Researcher: The target is precorrin-2 dehydrogenase from Bacteroidota, or possibly one domain of it: MEKNYLPIAINIAGEKILIIGGGQSAWSKIQILKRFDAYVEVIALEVCDEIKNSDVPYTVKAYEKVDLKGFLMFYSCTNNPELDAQIARDGRNAGVLVNIHDQPALCQFVSPAIYQDGDIRVAVSSNAKDVYASIRIRNEIKNFLETKTLKE

The starting design is a 74-residue minibinder: SNREYLVSLLRRYASTVSPSVVAAFYALMKEAGLADLEFDDEEEFERAFRQLIREKYGLKNNSEFAKFMKKVLQ

Co-folded model of the target and the binder:
């Protein structure tokens, strides 16, 4: 089914974000979210050393539907397609925004390429069609803005 | 560097990654224009690399990608 992503900014102040999965993909998403001062919790069967050595709260457990309670949104970074489908259904039914790593058909939201300068946030998305184009255009905008601030 | 990102990603699928395999994947990255692209972090690199491999080899999900990577890194 064709996806149609509406660009928005969502207020995460006072909200909780869940990461399901404890590997390197989970750690990468945590680092991005921490750039925006997000409050993040992790649940996973195994947790990588980077997460263990961080200040991010984590619980070593299997996913259960009740784990979604109280979260604005979540990222699932599992390596199990049937579990991914269950988690996605549970999230939609609970009214929690759903992202499943590398499964765009299951996602309600996607990560754009981001350039950040103080309070200015530039997000480039290709409607999830072309990661290369998103990154290239973000880099061009970054270079344009950084060069334009140069004055003699 | 983008080569360091590649090595880090490949090590998720094999404890030992030969230099010839790294060179082969890096050549694919160069052909696609990925080798010279500036990435903010490993997650951004990973998404682009997954897109390259999935499109090139017709892989549909994380499981197929993981199986493919383990097979070629044997």
């Amino acid at each position: 089914m064709e996806k149609n992503y509406l660009p928005i900014a969502i207020n995460i102040a006072g909200e909780k974000i869940l990461i399901i999965g404890g590997g390197q993909s989970a750690w990468s998403k945590i680092q991005i979210l921490k750039r925006f001062d997000a409050y993040v919790e992790v649940i996973a069967l195994e947790v990588c050393d980077e997460i263990k050595n961080s200040d991010v709260p984590y619980t070593v457990k299997a996913y259960e539907k009740v784990d979604l309670k109280g979260f604005l949104m979540f990222y699932s970074c599992t390596n199990n397609p049937e579990l991914d489908a269950q988690i996605a259904r549970d999230g939609r039914n609970a009214g929690v925004l759903v992202n499943i790593h590398d499964q765009p058909a299951l996602c309600q939201f996607v990560s754009p390429a981001i350039y950040q300068d103080g309070d200015i946030r530039v997000a480039v998305s290709s409607n999830a069609k072309d990661v290369y184009a998103s990154i290239r255009i973000r880099n061009e905008i970054k270079n344009f803005l950084e060069t334009k601030t140069l004055k003699e | 560097s983008n080569r360091e990102y590649l090595v880090s990603l490949l090590r998720r699928y094999a404890s030992t990654v030969s230099p010839s395999v790294v060179a082969a994947f890096y050549a694919l990255m160069k052909e696609a224009g990925l080798a010279d692209l500036e990435f903010d972090d490993e997650e951004e690199f990973e998404r682009a690399f997954r897109q390259l491999i999935r499109e090139k080899y017709g892989l549909k999900n994380n499981s197929e990608f993981a199986k493919f990577m383990k097979k070629v890194l044997q």

Where does it sit on the target?

Modeller: All structures and outcomes here come from computation, with none measured in an experiment. The site includes a helical stretch of the target carrying S28, K29, I32 and R35, another running from V131 to K142, and loop residues H101, D102 and D130. The binder meets it mainly through helix 3 and the preceding loop, setting acidic side chains against the target's lysines and arginines, and nonpolar ones against target Y132 and I135. Binder N62, in helix 4, reaches target D102. From here on, residues belong to the binder unless assigned to the target.

Researcher: What does E38→Q/E44→Q/Q51→V do?

Modeller: That candidate is strongly disfavored by the calculation. In the starting design, loop residue E38 forms a salt bridge with target K142. On helix 3, E44 pairs with target R138, and Q51 hydrogen-bonds to target D130 and the backbone of target V131. The edits remove both charges and the amide at 51, and the model can no longer place the binder reliably. Lost polar pairing is a plausible cause, but no single edit can be blamed.

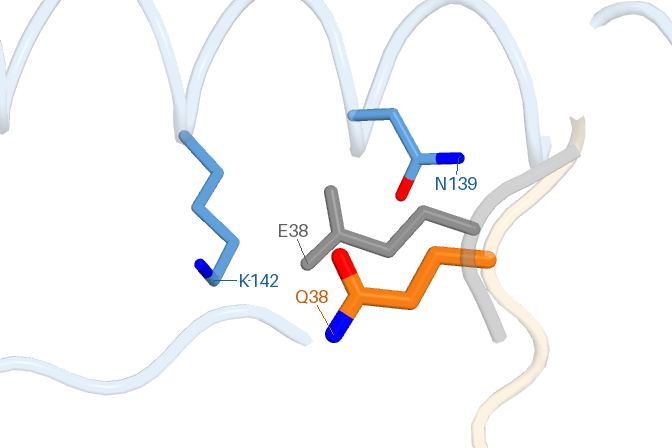
E38→Q beside target N139 and K142, with the old side chain gray, the new one orange and target residues blue. Only one of the repeated predictions is pictured each time, with dashes for its possible hydrogen bonds; the text goes by what most predictions agree on, which may be fewer bonds.

Researcher: What about D41→N/R47→Q?

Modeller: It is a better predicted binder and becomes the running best. In the loop, N41 still rests against target I32 but gives up the aspartate's salt bridge to target R35. On helix 3, Q47 lies against target V131 as the arginine did. Elsewhere, E43 loses its contact with target S28. The two charges appear dispensable together, although the contacts do not explain the gain.

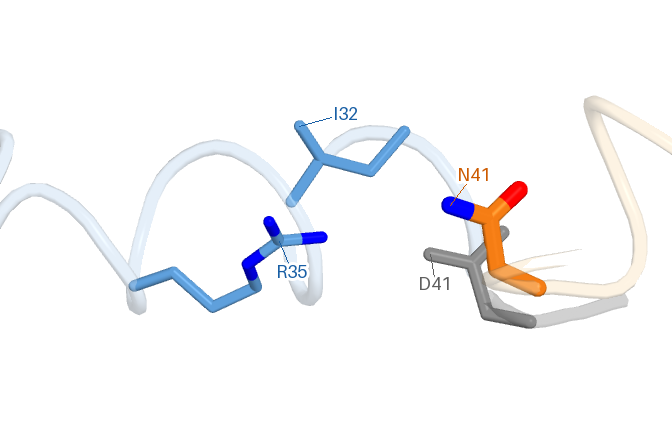
D41→N with target I32 and R35.

Researcher: How does L34→F/E46→M/Q51→I fare on that background?

Modeller: By the model, it is less likely to bind. Loop residue L34 sits against target Y132, which phenylalanine only grazes. M46 removes a negative charge near target D102 but finds no lasting contact. I51 touches target V131, yet cannot make the glutamine's hydrogen bonds, and E43 loses its salt bridge to target K29. These losses may outweigh any relief from charge repulsion.

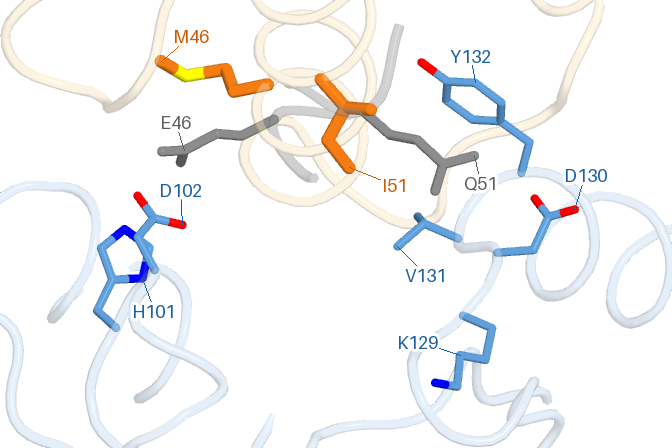
Q51→I and E46→M with target H101, D102, D130, V131 and Y132.

Researcher: And F39→I alone?

Modeller: The calculation favors it, so it joins the running best. This loop phenylalanine leans on target I135, whereas isoleucine hardly reaches it. Meanwhile, A48 gains a backbone hydrogen bond to target Y132, and L37 loses contact with target R136. The smaller side chain may let helix 3 settle more comfortably, which would make the benefit indirect.

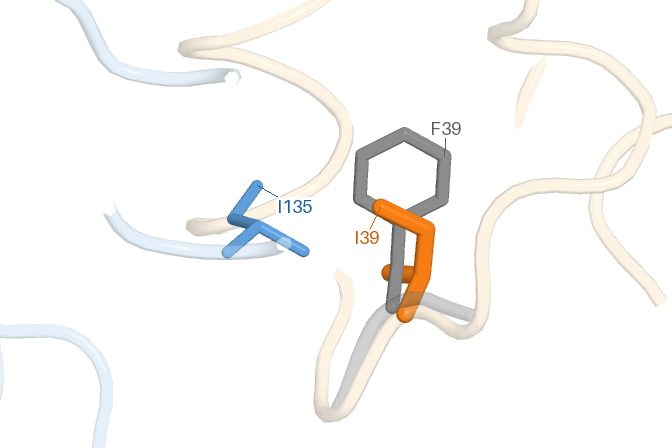
F39→I beside target I135.

Researcher: What happens with N41→W/E42→K/E43→Q?

Modeller: This is a far poorer predicted binder. In the running best, N41 and E43 both contact target I32, E43 pairs with target K29, and E42 skims target S28. The candidate has no dependable placement, so its contacts are unknown. Making the start of helix 3 more positive near target K29 could be costly, as could a bulky ring in the loop, but their effects cannot be separated.

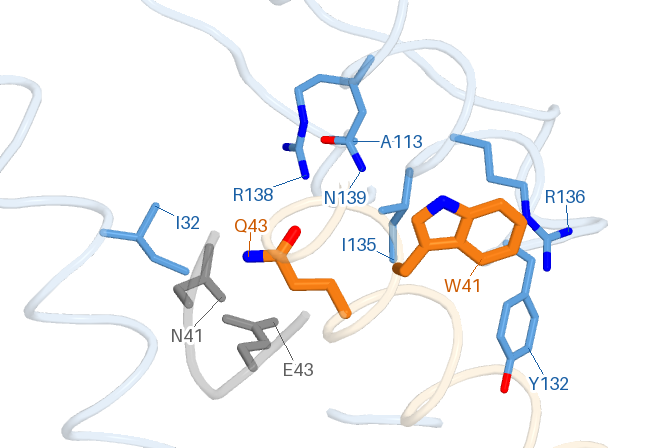
E43→Q and N41→W, laid onto the earlier design's pose, with target residues including I32, I135 and R138.

Researcher: What does the model make of L37→A?

Modeller: It finds the candidate less likely to bind. From the loop, L37 covers target Y132 and I135, while alanine is too short to keep hold of either. The backbone hydrogen bond from A48 to target Y132 also disappears. I39 now meets target I135, but that apparently does not replace the leucine's nonpolar cover.

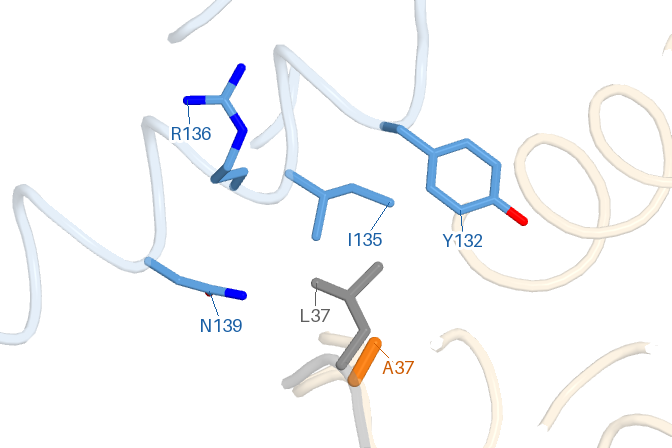
L37→A with target Y132, I135, R136 and N139.

Researcher: How about E43→W?

Modeller: Predicted binding is about the same, and the running best keeps E43. Glutamate pairs with target K29 and touches target I32. Tryptophan spreads across the target's S25, S28, K29, I32 and H101, while E46 gains a hydrogen bond to target S25. The broader surface seems to make up for the missing salt bridge without surpassing it.

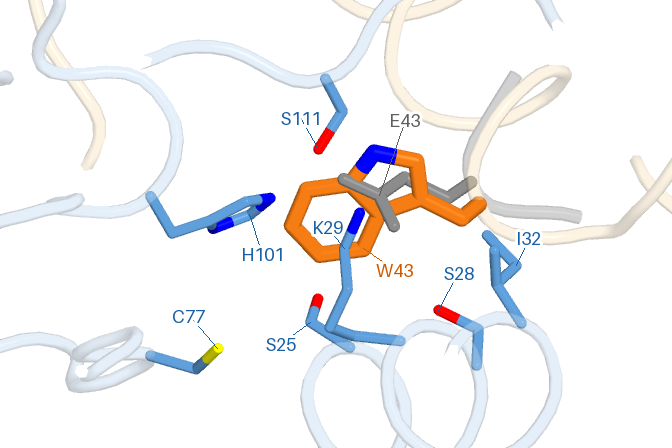
E43→W among target S25, S28, K29, I32 and H101.

Researcher: What is the outcome for D40→N/Q51→M/N62→D?

Modeller: The calculation disfavors it. Loop residue D40, which paired with target R138 at the start, pairs with target R35 in the running best. Asparagine loses that bridge and only brushes the target's I114 and R138. M51 lies against the target's V131 and Y132 without the glutamine's hydrogen bonds. D62 stays beside target D102 but no longer bonds to its backbone. Each edit removes a polar interaction, so any of them could contribute.

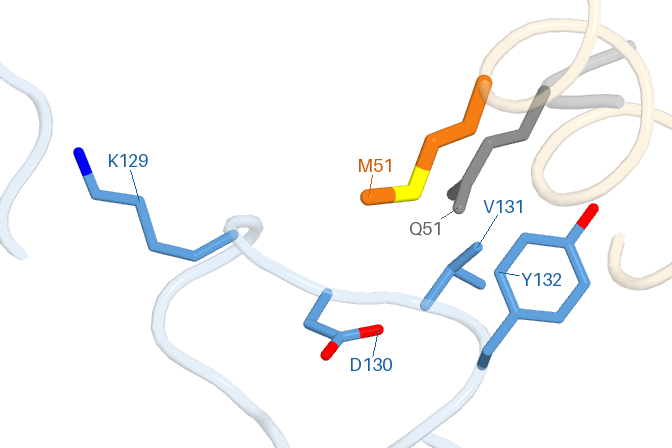
Q51→M with target K129, D130, V131 and Y132.

Researcher: And A14→G/Q47→R/N62→D?

Modeller: It is neither favored nor disfavored, so nothing is carried forward. Loop position 14 makes no stable target contact either way. R47 keeps the contact with target V131 and adds a hydrogen bond to the backbone of target S111, while D62 again loses the bond to the backbone of target D102. The effects may cancel, or each may be small.

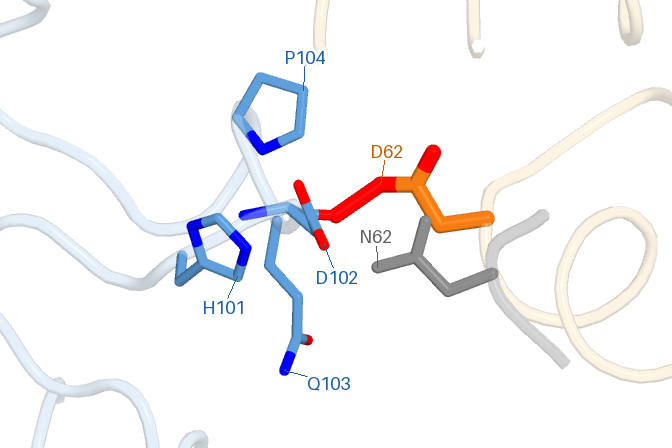
N62→D beside target H101, D102, Q103 and P104.

Researcher: What does E42→A do?

Modeller: The candidate is about as likely to bind, by the model, and the running best stands. Glutamate and alanine both make only glancing contact with target S28, which suggests that the acid here contributes little.

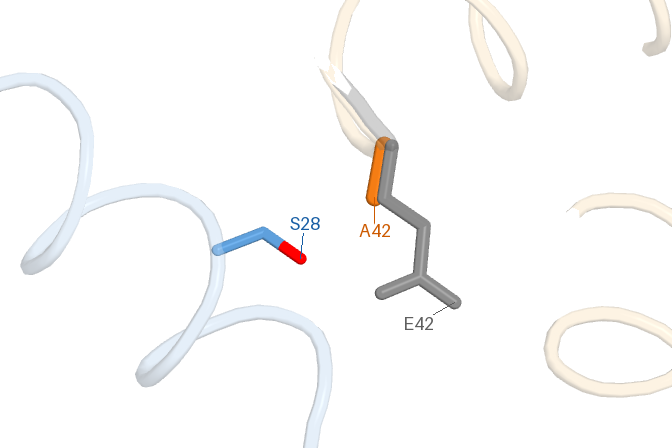
E42→A beside target S28.

Researcher: What about E46→D?

Modeller: It is a comparable predicted binder and is not kept. The shorter acid loses the hydrogen bond to target H101, and R50 loses its salt bridge to target D102. However, R12 gains contact with target Q24, I39 meets target I135, and N62 switches its hydrogen bond from the backbone of target D102 to that of target H101. The rearrangement appears to balance out.

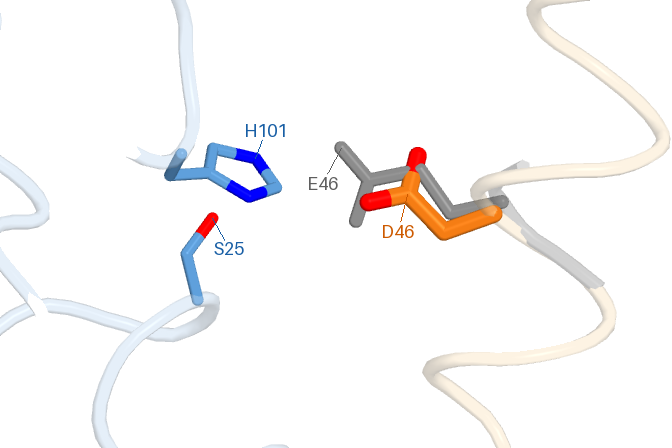
E46→D with target S25 and H101.

Researcher: How does E38→Q/R50→Y/Q51→Y compare?

Modeller: It comes out as a poorer predicted binder. Q38 retains the backbone hydrogen bond to target N139 but cannot form the salt bridge with target K142. On helix 3, Y50 rests on target H101 where arginine paired with target D102. Y51 contacts the target's V131 and Y132 but loses the glutamine's hydrogen bonds. Aromatic contact seems an inadequate substitute for these polar pairings, though the individual costs are unresolved.

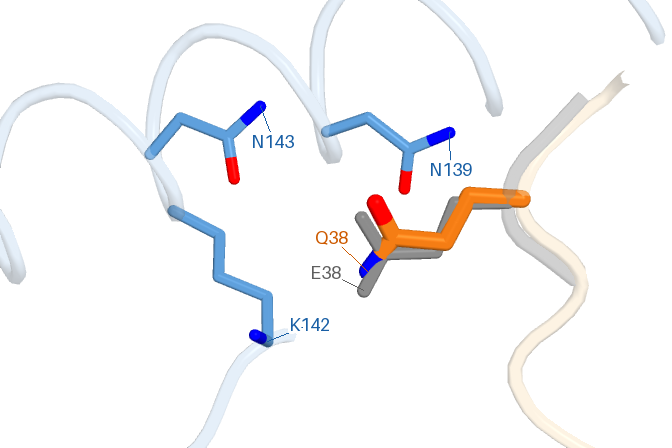
E38→Q with target N139, K142 and N143.

Researcher: What happens with E42→F/E43→D/N62→S?

Modeller: By the model, this candidate is more likely to bind, and it becomes the running best. F42 lies across the target's Q24 and S28, where glutamate made little contact. D43 gives up touching target I32, but keeps the salt bridge to target K29 and adds a backbone hydrogen bond to target S28. S62 preserves the bond to the backbone of target D102 and also bonds to its side chain, a natural pairing of hydroxyl and carboxylate. Any of these could help, and none is isolated.

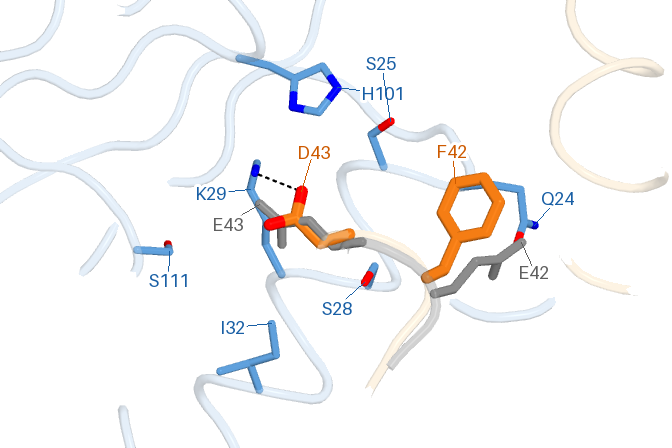
E43→D and E42→F with target Q24, S25, S28, K29 and I32.

Researcher: From there, what does A48→V/A66→N do?

Modeller: The calculation has no real preference, so both alanines stay. On helix 3, V48 still touches target Y132 but loses its backbone hydrogen bond to that residue, while L52 gains one. That looks like an even exchange. Position 66, on helix 4, has no persistent target contact with either side chain.

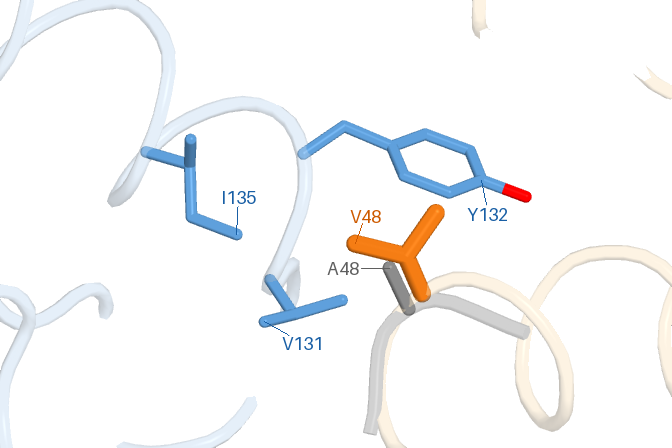
A48→V with target V131, Y132 and I135.

Researcher: And E44→D?

Modeller: The model makes it far less likely to bind. Aspartate keeps the salt bridge to target R138 but, being one methylene shorter, loses contact with target I135. The bridge from D40 to target R35 also goes, as do the hydrogen bonds from D43 to target S28 and from S62 to the backbone of target D102. Reaching the arginine with a shorter side chain may pull the rest of the interface out of alignment.

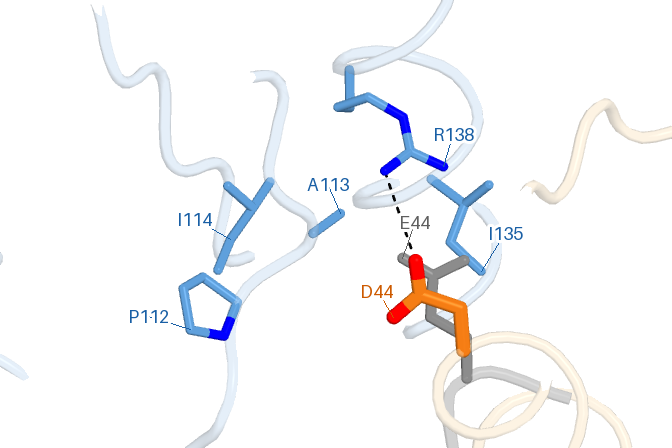
E44→D with target A113, I114, I135 and R138.

Researcher: What about E44→W at the same position?

Modeller: It is disfavored by the calculation, though less severely. Tryptophan keeps contact with target I135 and extends over the target's S111, P112, A113 and V131. It cannot form the salt bridge to target R138, which D40 picks up, and D43 loses its backbone bond to target S28. Taken with the aspartate result, this suggests that glutamate suits the position by supplying both reach and charge.

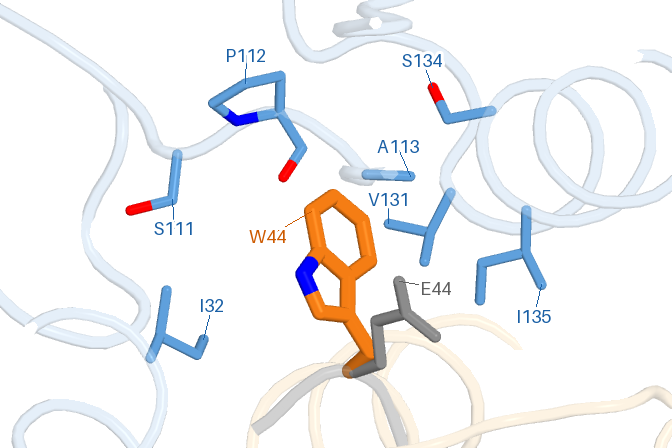
E44→W among target S111, P112, A113, V131 and I135.

Researcher: How does K56→R/N61→D/A66→N fare?

Modeller: Predicted binding is essentially unchanged, and the edits are not adopted. These positions lie in helix 3, the following loop and helix 4, respectively. None engages the target consistently before or after, which probably explains the indifference.

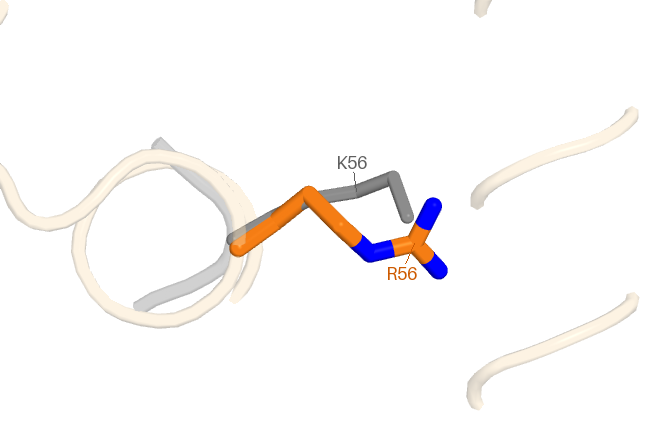
K56→R, with no target residue near enough to be drawn.

Researcher: Which design is best overall?

Modeller: The one carrying F39→I/D41→N/E42→F/E43→D/R47→Q/N62→S. It is a far better predicted binder than the start, with a confidently modelled interface: SNREYLVSLLRRYASTVSPSVVAAFYALMKEAGLADLEIDNFDEFEQAFRQLIREKYGLKNSSEFAKFMKKVLQ

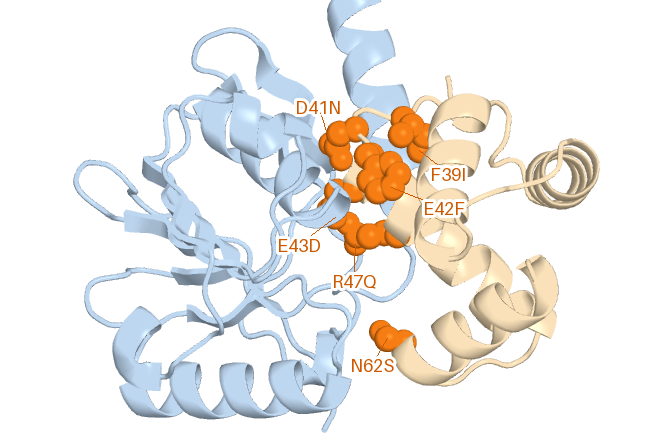
The final complex, with the target pale blue, the binder pale orange and side chains that differ from the start as orange spheres.

Researcher: What does this target want from a binder?

Modeller: The predictions favor nonpolar cover over the target's Y132 and I135, surrounded by matched charges and hydrogen bonds. The clearest evidence, from single edits, supports leucine at 37 and glutamate at 44, which reaches both I135 and R138 on the target. At 39, isoleucine is preferred to phenylalanine.

Combined edits suggest, less firmly, keeping E38 opposite target K142, D40 opposite target R35, R50 opposite target D102, and Q51 bonded to the target's D130 and V131. They also favor neutral amides at 41 and 47 together, and the combination of an aromatic ring at 42, a short acid at 43 and a hydroxyl at 62.

The predictions argue against shortening 37 or 44, replacing the acid at 44 with a large ring, and combining bulk at 41 with a more positive start to helix 3. Every candidate replacing Q51 is also disfavored, though always alongside other edits. Extra contact alone does not ensure better predicted binding, and edits away from the interface show no sign of helping.